Client: What surface does this nanobody cover on its target, a DUF1801 domain-containing protein from Methanobacteriales?

The target sequence is: MAERVKLDEYLGDYPRDIQILSRKLRDLILDIEPEFDEVIRWNNLTYGRGKMLMAIVIHKKHLNLEFANGRSLVESGFPLEGTGKNLRHLKILTEPDLESDLLRKIIKKIHRNRFK

The starting nanobody is: QVQLQESGGGLVQAGDSLRLSCAASGRIRSNAVMGWFRQAPGKEREFVAGIFLLFGTTHYADFVKGRFTISRDNVKNTVYLQMNSLKPEDTAVYYCAALQYGGFGPSSDDYDYWGQGTQVTVSS

Predicted complex (target, then binder):
């Protein structure tokens, strides 16, 4: 059974709307891939298998869902933001952003690529 | 606002130890990362060590090689850098910094608050 972060303790100092978004995004990720490790790296919730594949990065008024293979995802046509070497992200501002087909497609693509 | 004040720098010989302190005033979130950076003359500021305050997990730059240890005292709102086996190459101004939002710890651009720095000089 994968070990989980004490989420109430981790989120407790953030604004309520950020807490709600973070819980829902985390639940979406783990619904698609229930066997991901949940590990704190720096101050971010990270998900993967042994290596980080994605991270919930909390900003003051929004979340970024960061992807370790983000450059490759952009090259495949996903409209991600960021200028780093490999990291790219989607910005999550409100709960409707969590219902996005784009978000689900990216997480499912990462899931499929993990098995290749 | 948060204010950070470093102390504990000085002039030492190669092989000596020093302990730096960073006292924070104001409200630091329990889920912040506190970090130490250093900057030698003419060089860019570089990451040394970081600690996630909530769970105490630590990160170190590769050049540290087990010589430095970061630790915290959340009651005193203080972070420490124990520096052992000091080398002349460790000569720099050492800065304390706090990352409260949005980023990964080695990048100095991600840190919201910075101290004024304390000089460490290691003579051969």
């Amino acid at each position: 059974m994968a070990e989980r972060v004490k989420l109430d303790e981790y989120l407790g100092d953030y604004p309520r709307d950020i807490q709600i978004l973070s819980r829902k995004l985390r639940d979406l990720i783990l619904d698609i891939e229930p066997e991901f490790d949940e590990v704190i790296r720096w101050n971010n919730l990270t998900y993967g298998r042994g290596k980080m594949l994605m991270a919930i990065v909390i900003h003051k008024k929004h979340l970024n869902l960061e992807f370790a293979n983000g450059r490759s995802l952009v090259e495949s046509g996903f409209p991600l933001e960021g200028t780093g070497k490999n990291l790219r992200h989607l910005k999550i501002l409100t709960e409707p952003d969590l219902e996005s087909d784009l978000l689900r497609k990216i997480i499912k693509k990462i899931h499929r690529n993990r098995f290749k | 606002q948060v204010q950070l004040q470093e102390s504990g720098g000085g002039l030492v010989q190669a092989g000596d130890s020093l302990r730096l302190s960073c006292a924070a005033s104001g409200r630091i979130r329990s889920n912040a990362v506190m970090g130490w950076f250093r900057q030698a003359p003419g060089k860019e500021r570089e990451f040394v060590a970081g600690i996630f305050l909530l769970f105490g997990t630590t990160h170190y730059a590769d050049f540290v090689k087990g010589r430095f240890t970061i630790s915290r005292d959340n009651v005193k709102n203080t972070v420490y850098l124990q520096m052992n086996s000091l080398k002349p190459e460790d000569t720099a101004v050492y800065y304390c910094a706090a990352l409260q939002y949005g980023g990964f710890g080695p990048s100095s651009d991600d840190y919201d608050y910075w101290g004024q720095g304390t000089q460490v000089t290691v003579s051969s």

Consultant: It covers part of a helix near the N-terminus, neighboring strands and several loops, where aromatic side chains mix with polar groups. Every statement about binding here rests on calculation rather than experiment, as do the structures. Numbering runs sequentially along each chain, not by an antibody scheme. Each trial alters the best design so far and is compared with it.

Client: What does histidine in place of the binder's Leu54 do?

Consultant: Computed binding goes down sharply. Leu54, in CDR2, rests against the target's helix at Glu9 and Tyr10. The variant has no reliable pose, but a polar ring may be a poor replacement for that aliphatic contact.

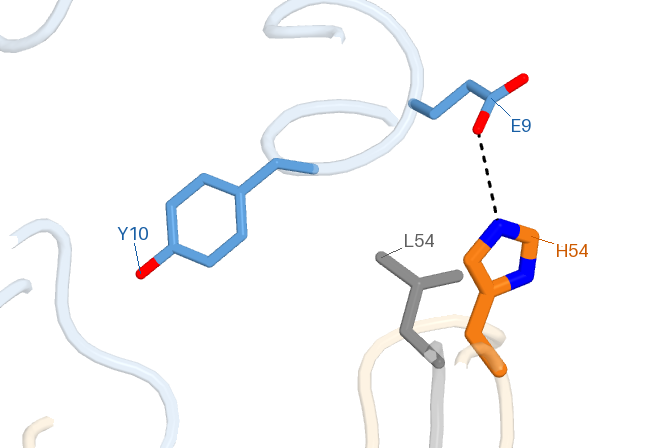
Histidine in place of Leu54 near target Glu9 and Tyr10, with the old side chain gray, the new one orange and target residues blue. These views use one predicted model apiece and draw its polar contacts as dashes; some don't hold up in repeat predictions, and the text doesn't count them.

Client: And asparagine in place of Gly103, in CDR3?

Consultant: Predicted affinity decreases greatly. The glycine's backbone hydrogen-bonds to target Asn44. With no dependable model of the variant, I can only infer that this close approach needs glycine's small size or flexibility.

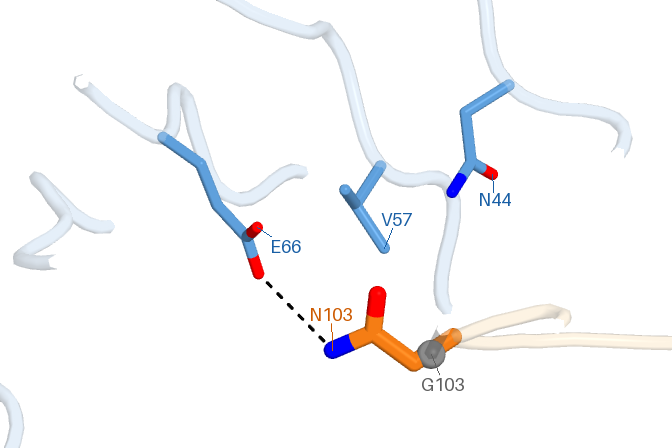
Asparagine in place of Gly103, with target Asn44, Val57 and Glu66.

Client: How does leucine in place of Phe55 fare?

Consultant: Computed binding stays about level, so Phe55 remains. This CDR2 ring packs against target Ile40, which leucine only grazes, and the hydrogen bond from binder Asn31 to target Tyr14 also disappears. The contacts don't explain why those losses cost so little.

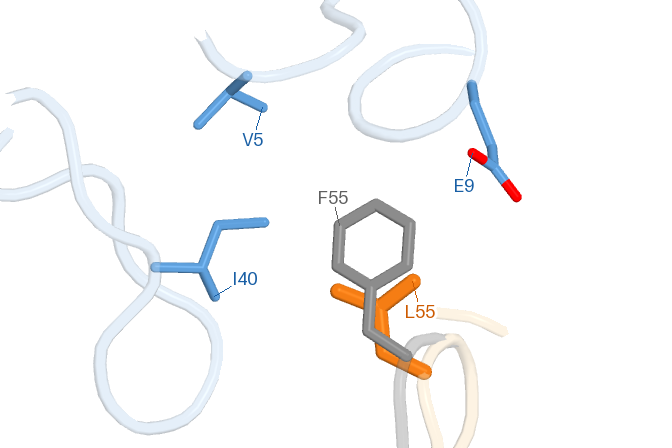
Leucine in place of Phe55, with target Val5, Glu9 and Ile40.

Client: What about isoleucine in place of Asn31?

Consultant: It is computed to be highly unfavorable. From CDR1, Asn31 hydrogen-bonds to the target's Tyr10 backbone and to Tyr14, against which it also packs, while its own backbone bonds to target Asn43. The variant cannot be placed with confidence, plausibly because isoleucine's side chain offers no hydrogen bonds.

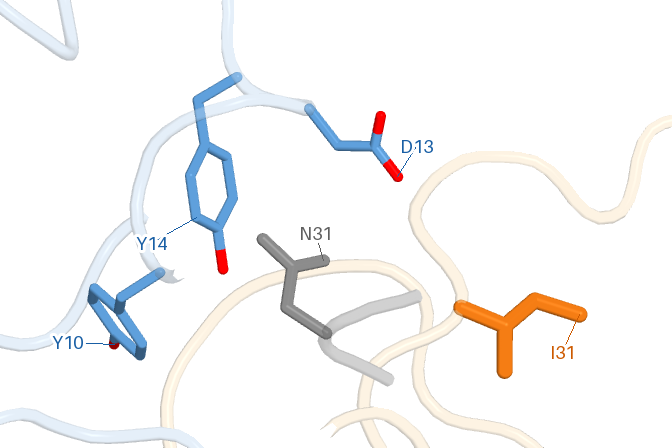
Isoleucine in place of Asn31, overlaid on the earlier pose, with target Tyr10, Asp13 and Tyr14.

Client: Suppose we put arginine in place of Val33.

Consultant: That is predicted to diminish binding severely. Val33, in CDR1, nestles against target Trp42 and Asn43. No trustworthy pose emerges, and a long, charged side chain probably cannot fit that snug spot.

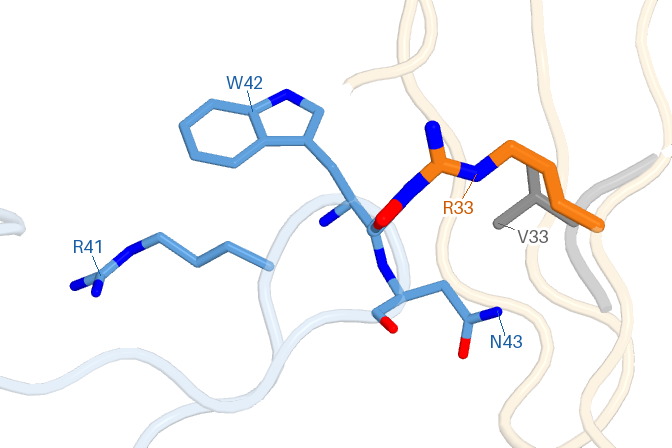
Arginine in place of Val33, with target Arg41, Trp42 and Asn43.

Client: And isoleucine in place of Val33?

Consultant: Predicted affinity hardly changes, and valine stays. Isoleucine keeps the same packing on target Trp42 and Asn43. The site seems to accept a slightly larger branched hydrophobe without rewarding it.

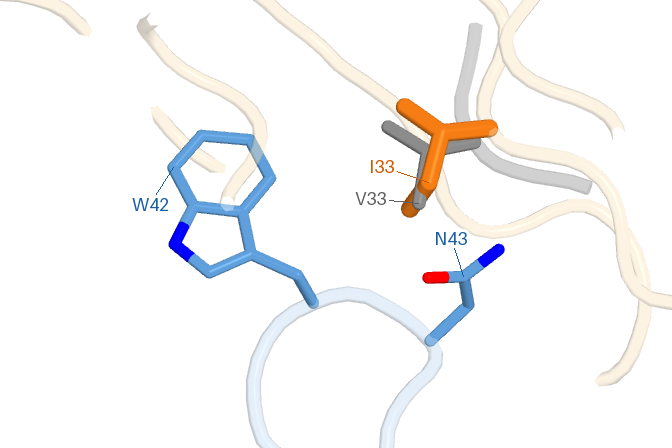
Isoleucine in place of Val33, with target Trp42 and Asn43.

Client: What happens with alanine in place of Tyr101?

Consultant: Computed binding goes down a long way. This CDR3 tyrosine lies against the target's Tyr14, His59 and Lys60. The variant's pose is uncertain, but a methyl group is unlikely to cover what the ring does.

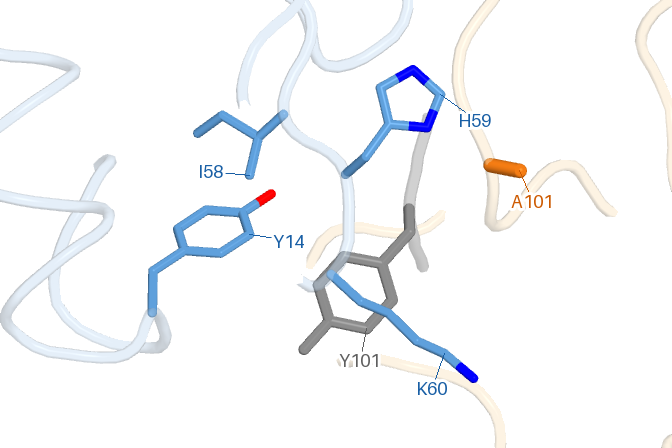
Alanine in place of Tyr101, with target Tyr14, Ile58, His59 and Lys60.

Client: How about leucine in place of Gly102?

Consultant: The substitution is computed to be strongly unfavorable. Gly102 ties CDR3 to a target strand through a backbone-to-backbone hydrogen bond with Ile58. Leucine yields no convincing pose, perhaps because its bulk keeps the two main chains apart.

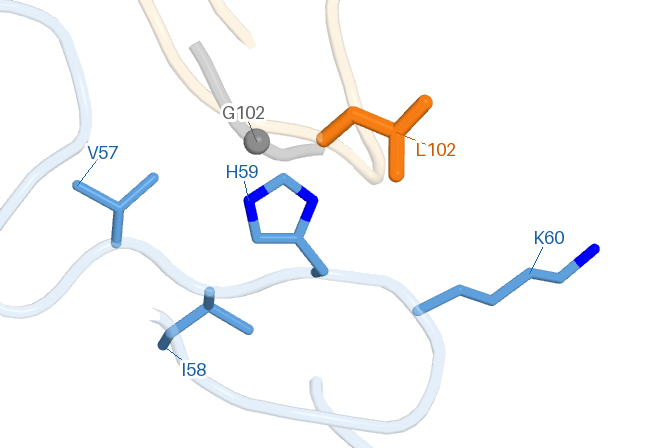
Leucine in place of Gly102, overlaid on the earlier pose, with target Val57, Ile58, His59 and Lys60.

Client: What does glutamate in place of Asn31 give?

Consultant: Predicted affinity decreases steeply, and the pose is unreliable. Glutamate's carboxylate cannot donate a hydrogen bond to the target's Tyr10 backbone, and it would bring negative charge near target Asp13. Taken with isoleucine, this suggests the site favors a small, neutral amide.

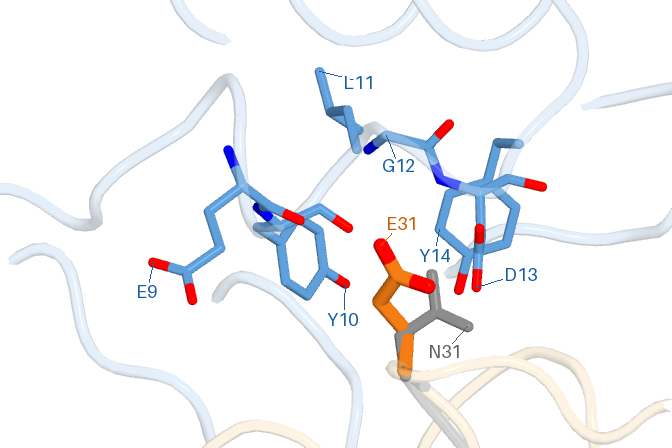
Glutamate in place of Asn31, overlaid on the earlier pose, with the target stretch from Glu9 to Tyr14.

Client: And methionine in place of Leu99, in CDR3?

Consultant: Computed binding goes up, and this becomes the best design so far. Leucine only brushes target Asn43, while methionine lightly touches both Trp42 and Asn43. Elsewhere, the backbones of binder Tyr101 and Gly103 gain hydrogen bonds to target Asn43, although Tyr101 stops packing on target Tyr14. I infer that flexible, unbranched methionine helps indirectly, by letting the loop settle against the target.

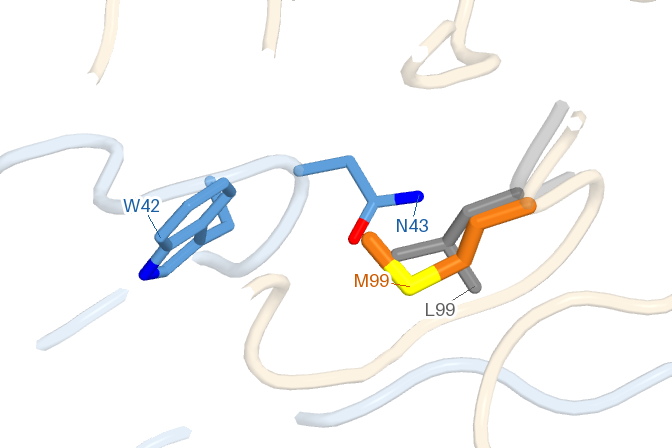
Methionine in place of Leu99, with target Trp42 and Asn43.

Client: With Met99 carried forward, what about isoleucine in place of Gly50?

Consultant: It is predicted to diminish binding greatly. Gly50, in CDR2, just grazes target Trp42. The variant has no credible pose; a branched side chain may take space that the tryptophan needs.

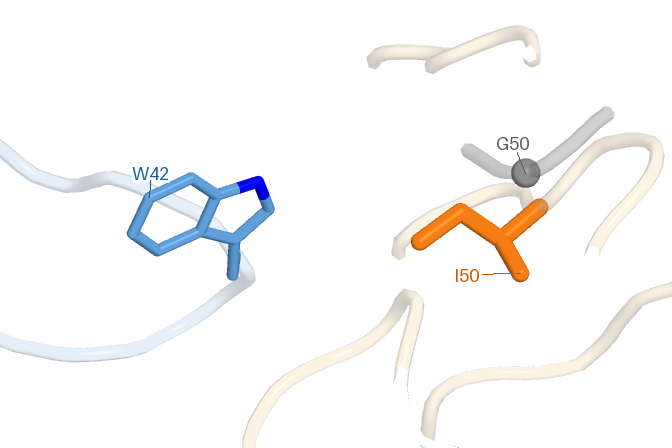
Isoleucine in place of Gly50, with target Trp42.

Client: How does arginine in place of Phe52 turn out?

Consultant: Computed binding goes down heavily. Phe52, in CDR2, sits against target Tyr10, Ile40 and Asn43. There is no firm pose to inspect, but arginine's length and charge may be hard to bury among them.

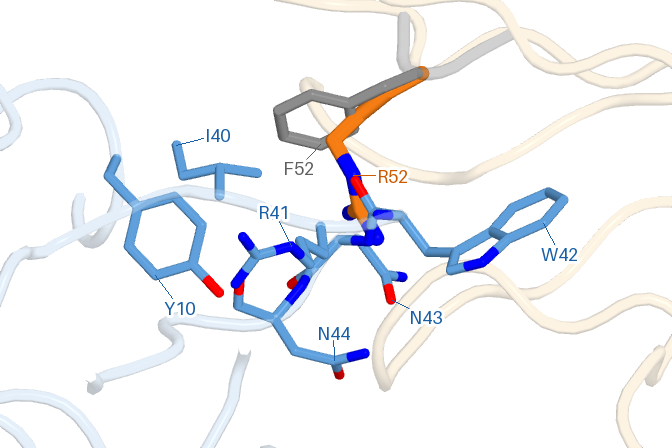
Arginine in place of Phe52, overlaid on the earlier pose, with target Tyr10 and the stretch from Ile40 to Asn44.

Client: What about isoleucine in place of Leu54?

Consultant: Predicted affinity decreases, though less than with histidine. Isoleucine keeps the contact with target Glu9 but loses Tyr10, while binder Tyr101 regains its packing on target Tyr14. The two side chains are isomers, so shape appears to matter here as well as hydrophobicity.

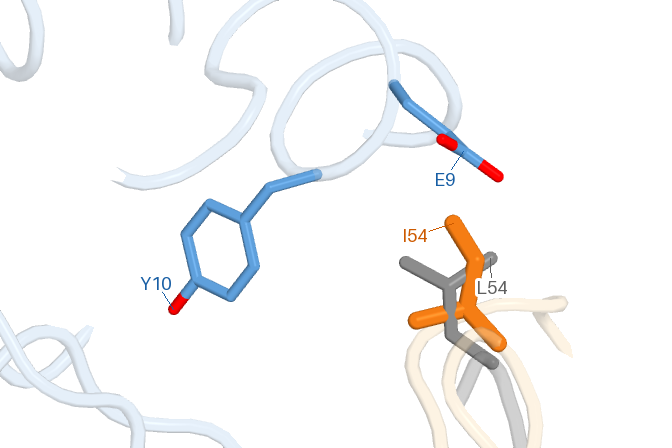
Isoleucine in place of Leu54, with target Glu9 and Tyr10.

Client: And serine in place of Gly105?

Consultant: That is computed to be very unfavorable. This CDR3 glycine makes only glancing contact with target Trp42, which alone doesn't explain so large an effect. The variant's pose is doubtful; the loop may need a backbone conformation that glycine adopts most easily.

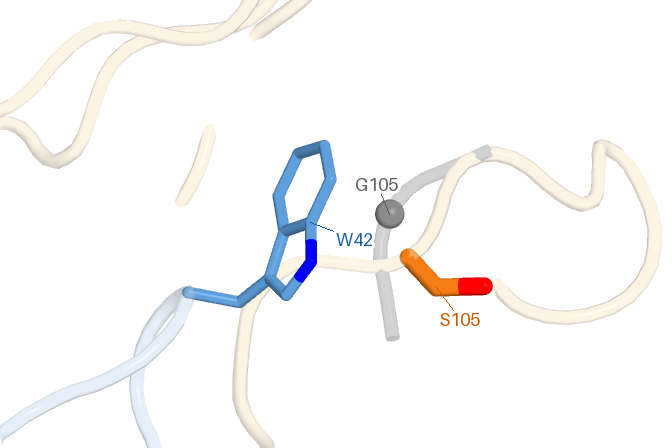
Serine in place of Gly105, overlaid on the earlier pose, with target Trp42.

Client: What does asparagine in place of Phe52 do?

Consultant: It is predicted to boost binding, so Asn52 joins Met99 in the best design so far. The ring's packing on target Tyr10, Ile40 and Asn43 gives way to a hydrogen bond with the backbone of target Trp42.

Nearby, binder Arg29 gains a salt bridge to target Asp13. Binder Asn31 now packs on target Tyr10 and bonds to the target's Asn43 backbone, giving up its own backbone's bond to that residue. Binder Phe55 loses a contact with target Glu9. Unlike arginine, a compact amide seems able to reach the target's main chain while leaving CDR1 room to adjust.

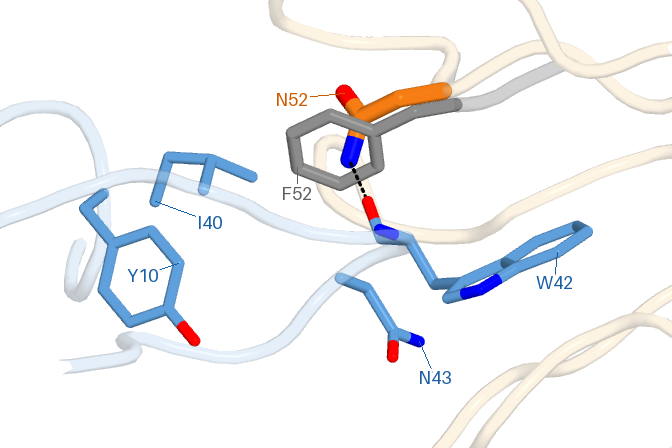
Asparagine in place of Phe52, with target Tyr10, Ile40, Trp42 and Asn43.

Client: How does leucine in place of Phe104, in CDR3, compare?

Consultant: Computed binding goes down. Phenylalanine packs on target Trp42, Met52, Val57 and Leu87. Leucine loses Trp42, keeps the others and adds Asn44, Ala55 and Glu66. Binder Gly103 loses its backbone bond to target Asn43, while binder Met99 gains one and packs on Trp42, and binder Arg29 packs on target Asp13. The additions evidently don't compensate, perhaps because this patch prefers a ring that reaches Trp42.

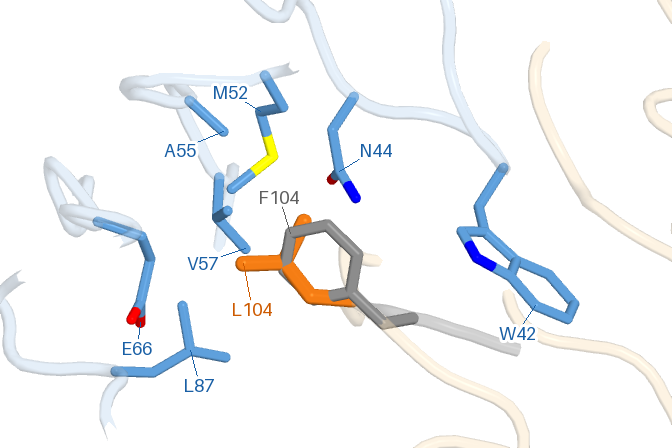
Leucine in place of Phe104, with target Trp42, Asn44, Met52, Ala55, Val57, Glu66 and Leu87.

Client: And tryptophan in place of Phe104?

Consultant: Predicted affinity is essentially unchanged, so phenylalanine stays. Tryptophan holds on to target Trp42, Met52 and Val57, adds Asn44, Thr46 and Ala55, and hydrogen-bonds to Glu66, but lets go of Leu87. That fits a preference for an aromatic ring, with no net benefit from a larger one.

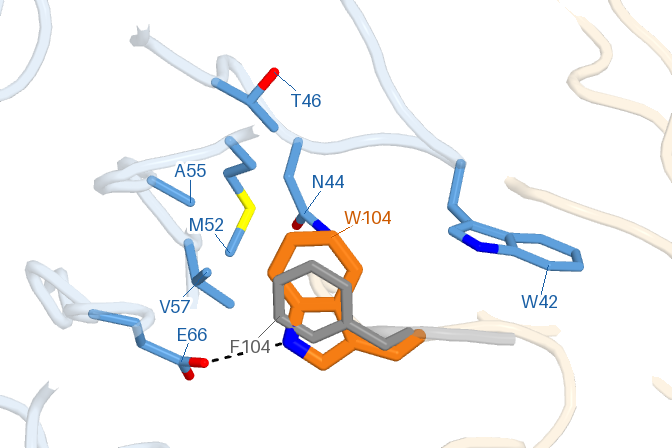
Tryptophan in place of Phe104, with target Trp42, Asn44, Thr46, Met52, Ala55, Val57 and Glu66.

Client: What about tyrosine in place of Gly105?

Consultant: It is predicted to diminish binding drastically, leaving no well-defined pose. Since little serine is as unwelcome as bulky tyrosine, this position beside target Trp42 probably needs glycine's flexibility or its lack of a side chain.

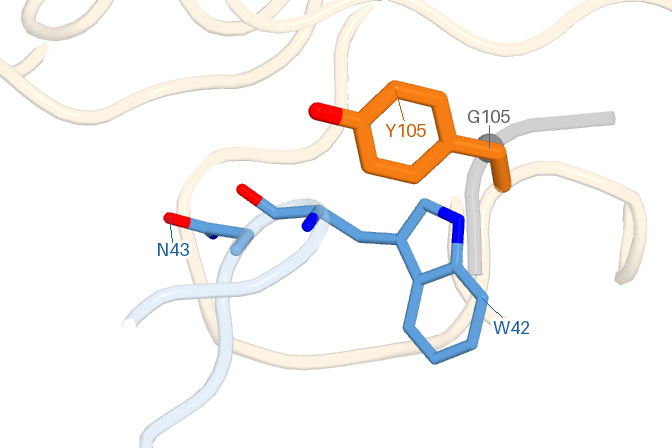
Tyrosine in place of Gly105, with target Trp42 and Asn43.

Client: Which design comes out best overall?

Consultant: The one with methionine in place of Leu99 and asparagine in place of Phe52. Its predicted affinity is far above that of the starting nanobody, and its interface is modelled with confidence.

Its sequence is: QVQLQESGGGLVQAGDSLRLSCAASGRIRSNAVMGWFRQAPGKEREFVAGINLLFGTTHYADFVKGRFTISRDNVKNTVYLQMNSLKPEDTAVYYCAAMQYGGFGPSSDDYDYWGQGTQVTVSS

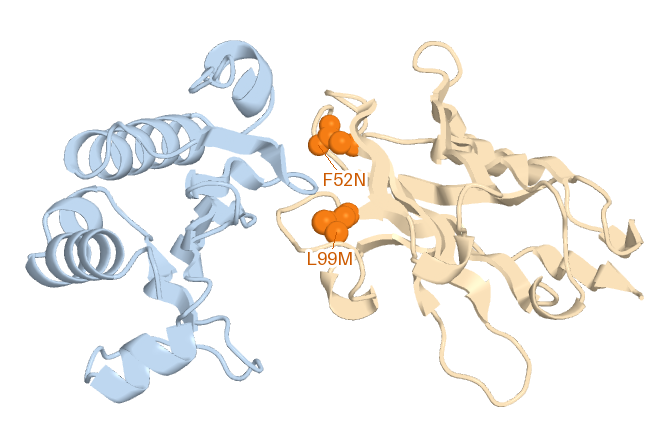
The whole final complex, with the target pale blue, the binder pale orange and the side chains that differ from the start as orange spheres.

Client: So what does this target want from a binder?

Consultant: The predictions favor a close fit around its Trp42 and Asn43. The binder's Val33, Phe47, His59, Phe104 and Pro106 pack on that tryptophan, although Phe47, His59 and Pro106 are untested. Among the binder side chains tried, the favored ones are valine or isoleucine at 33, an aromatic ring at 104, methionine at 99, and asparagine at 31 and 52 for hydrogen bonds to the target's backbone.

Toward the edges, the predictions favor binder Tyr101 against target His59 and Lys60, and binder Leu54 against target Glu9, while position 55 accepts phenylalanine or leucine. Binder Arg29 and Ser30, also untested, supply polar contacts to target Asp13.

What they disfavor is adding side chains at the binder's Gly50, Gly102, Gly103 or Gly105, introducing charge at 31, 33 or 52, putting a hydrophobe at 31, swapping Leu54 for histidine or isoleucine, and removing the ring at 101 or 104.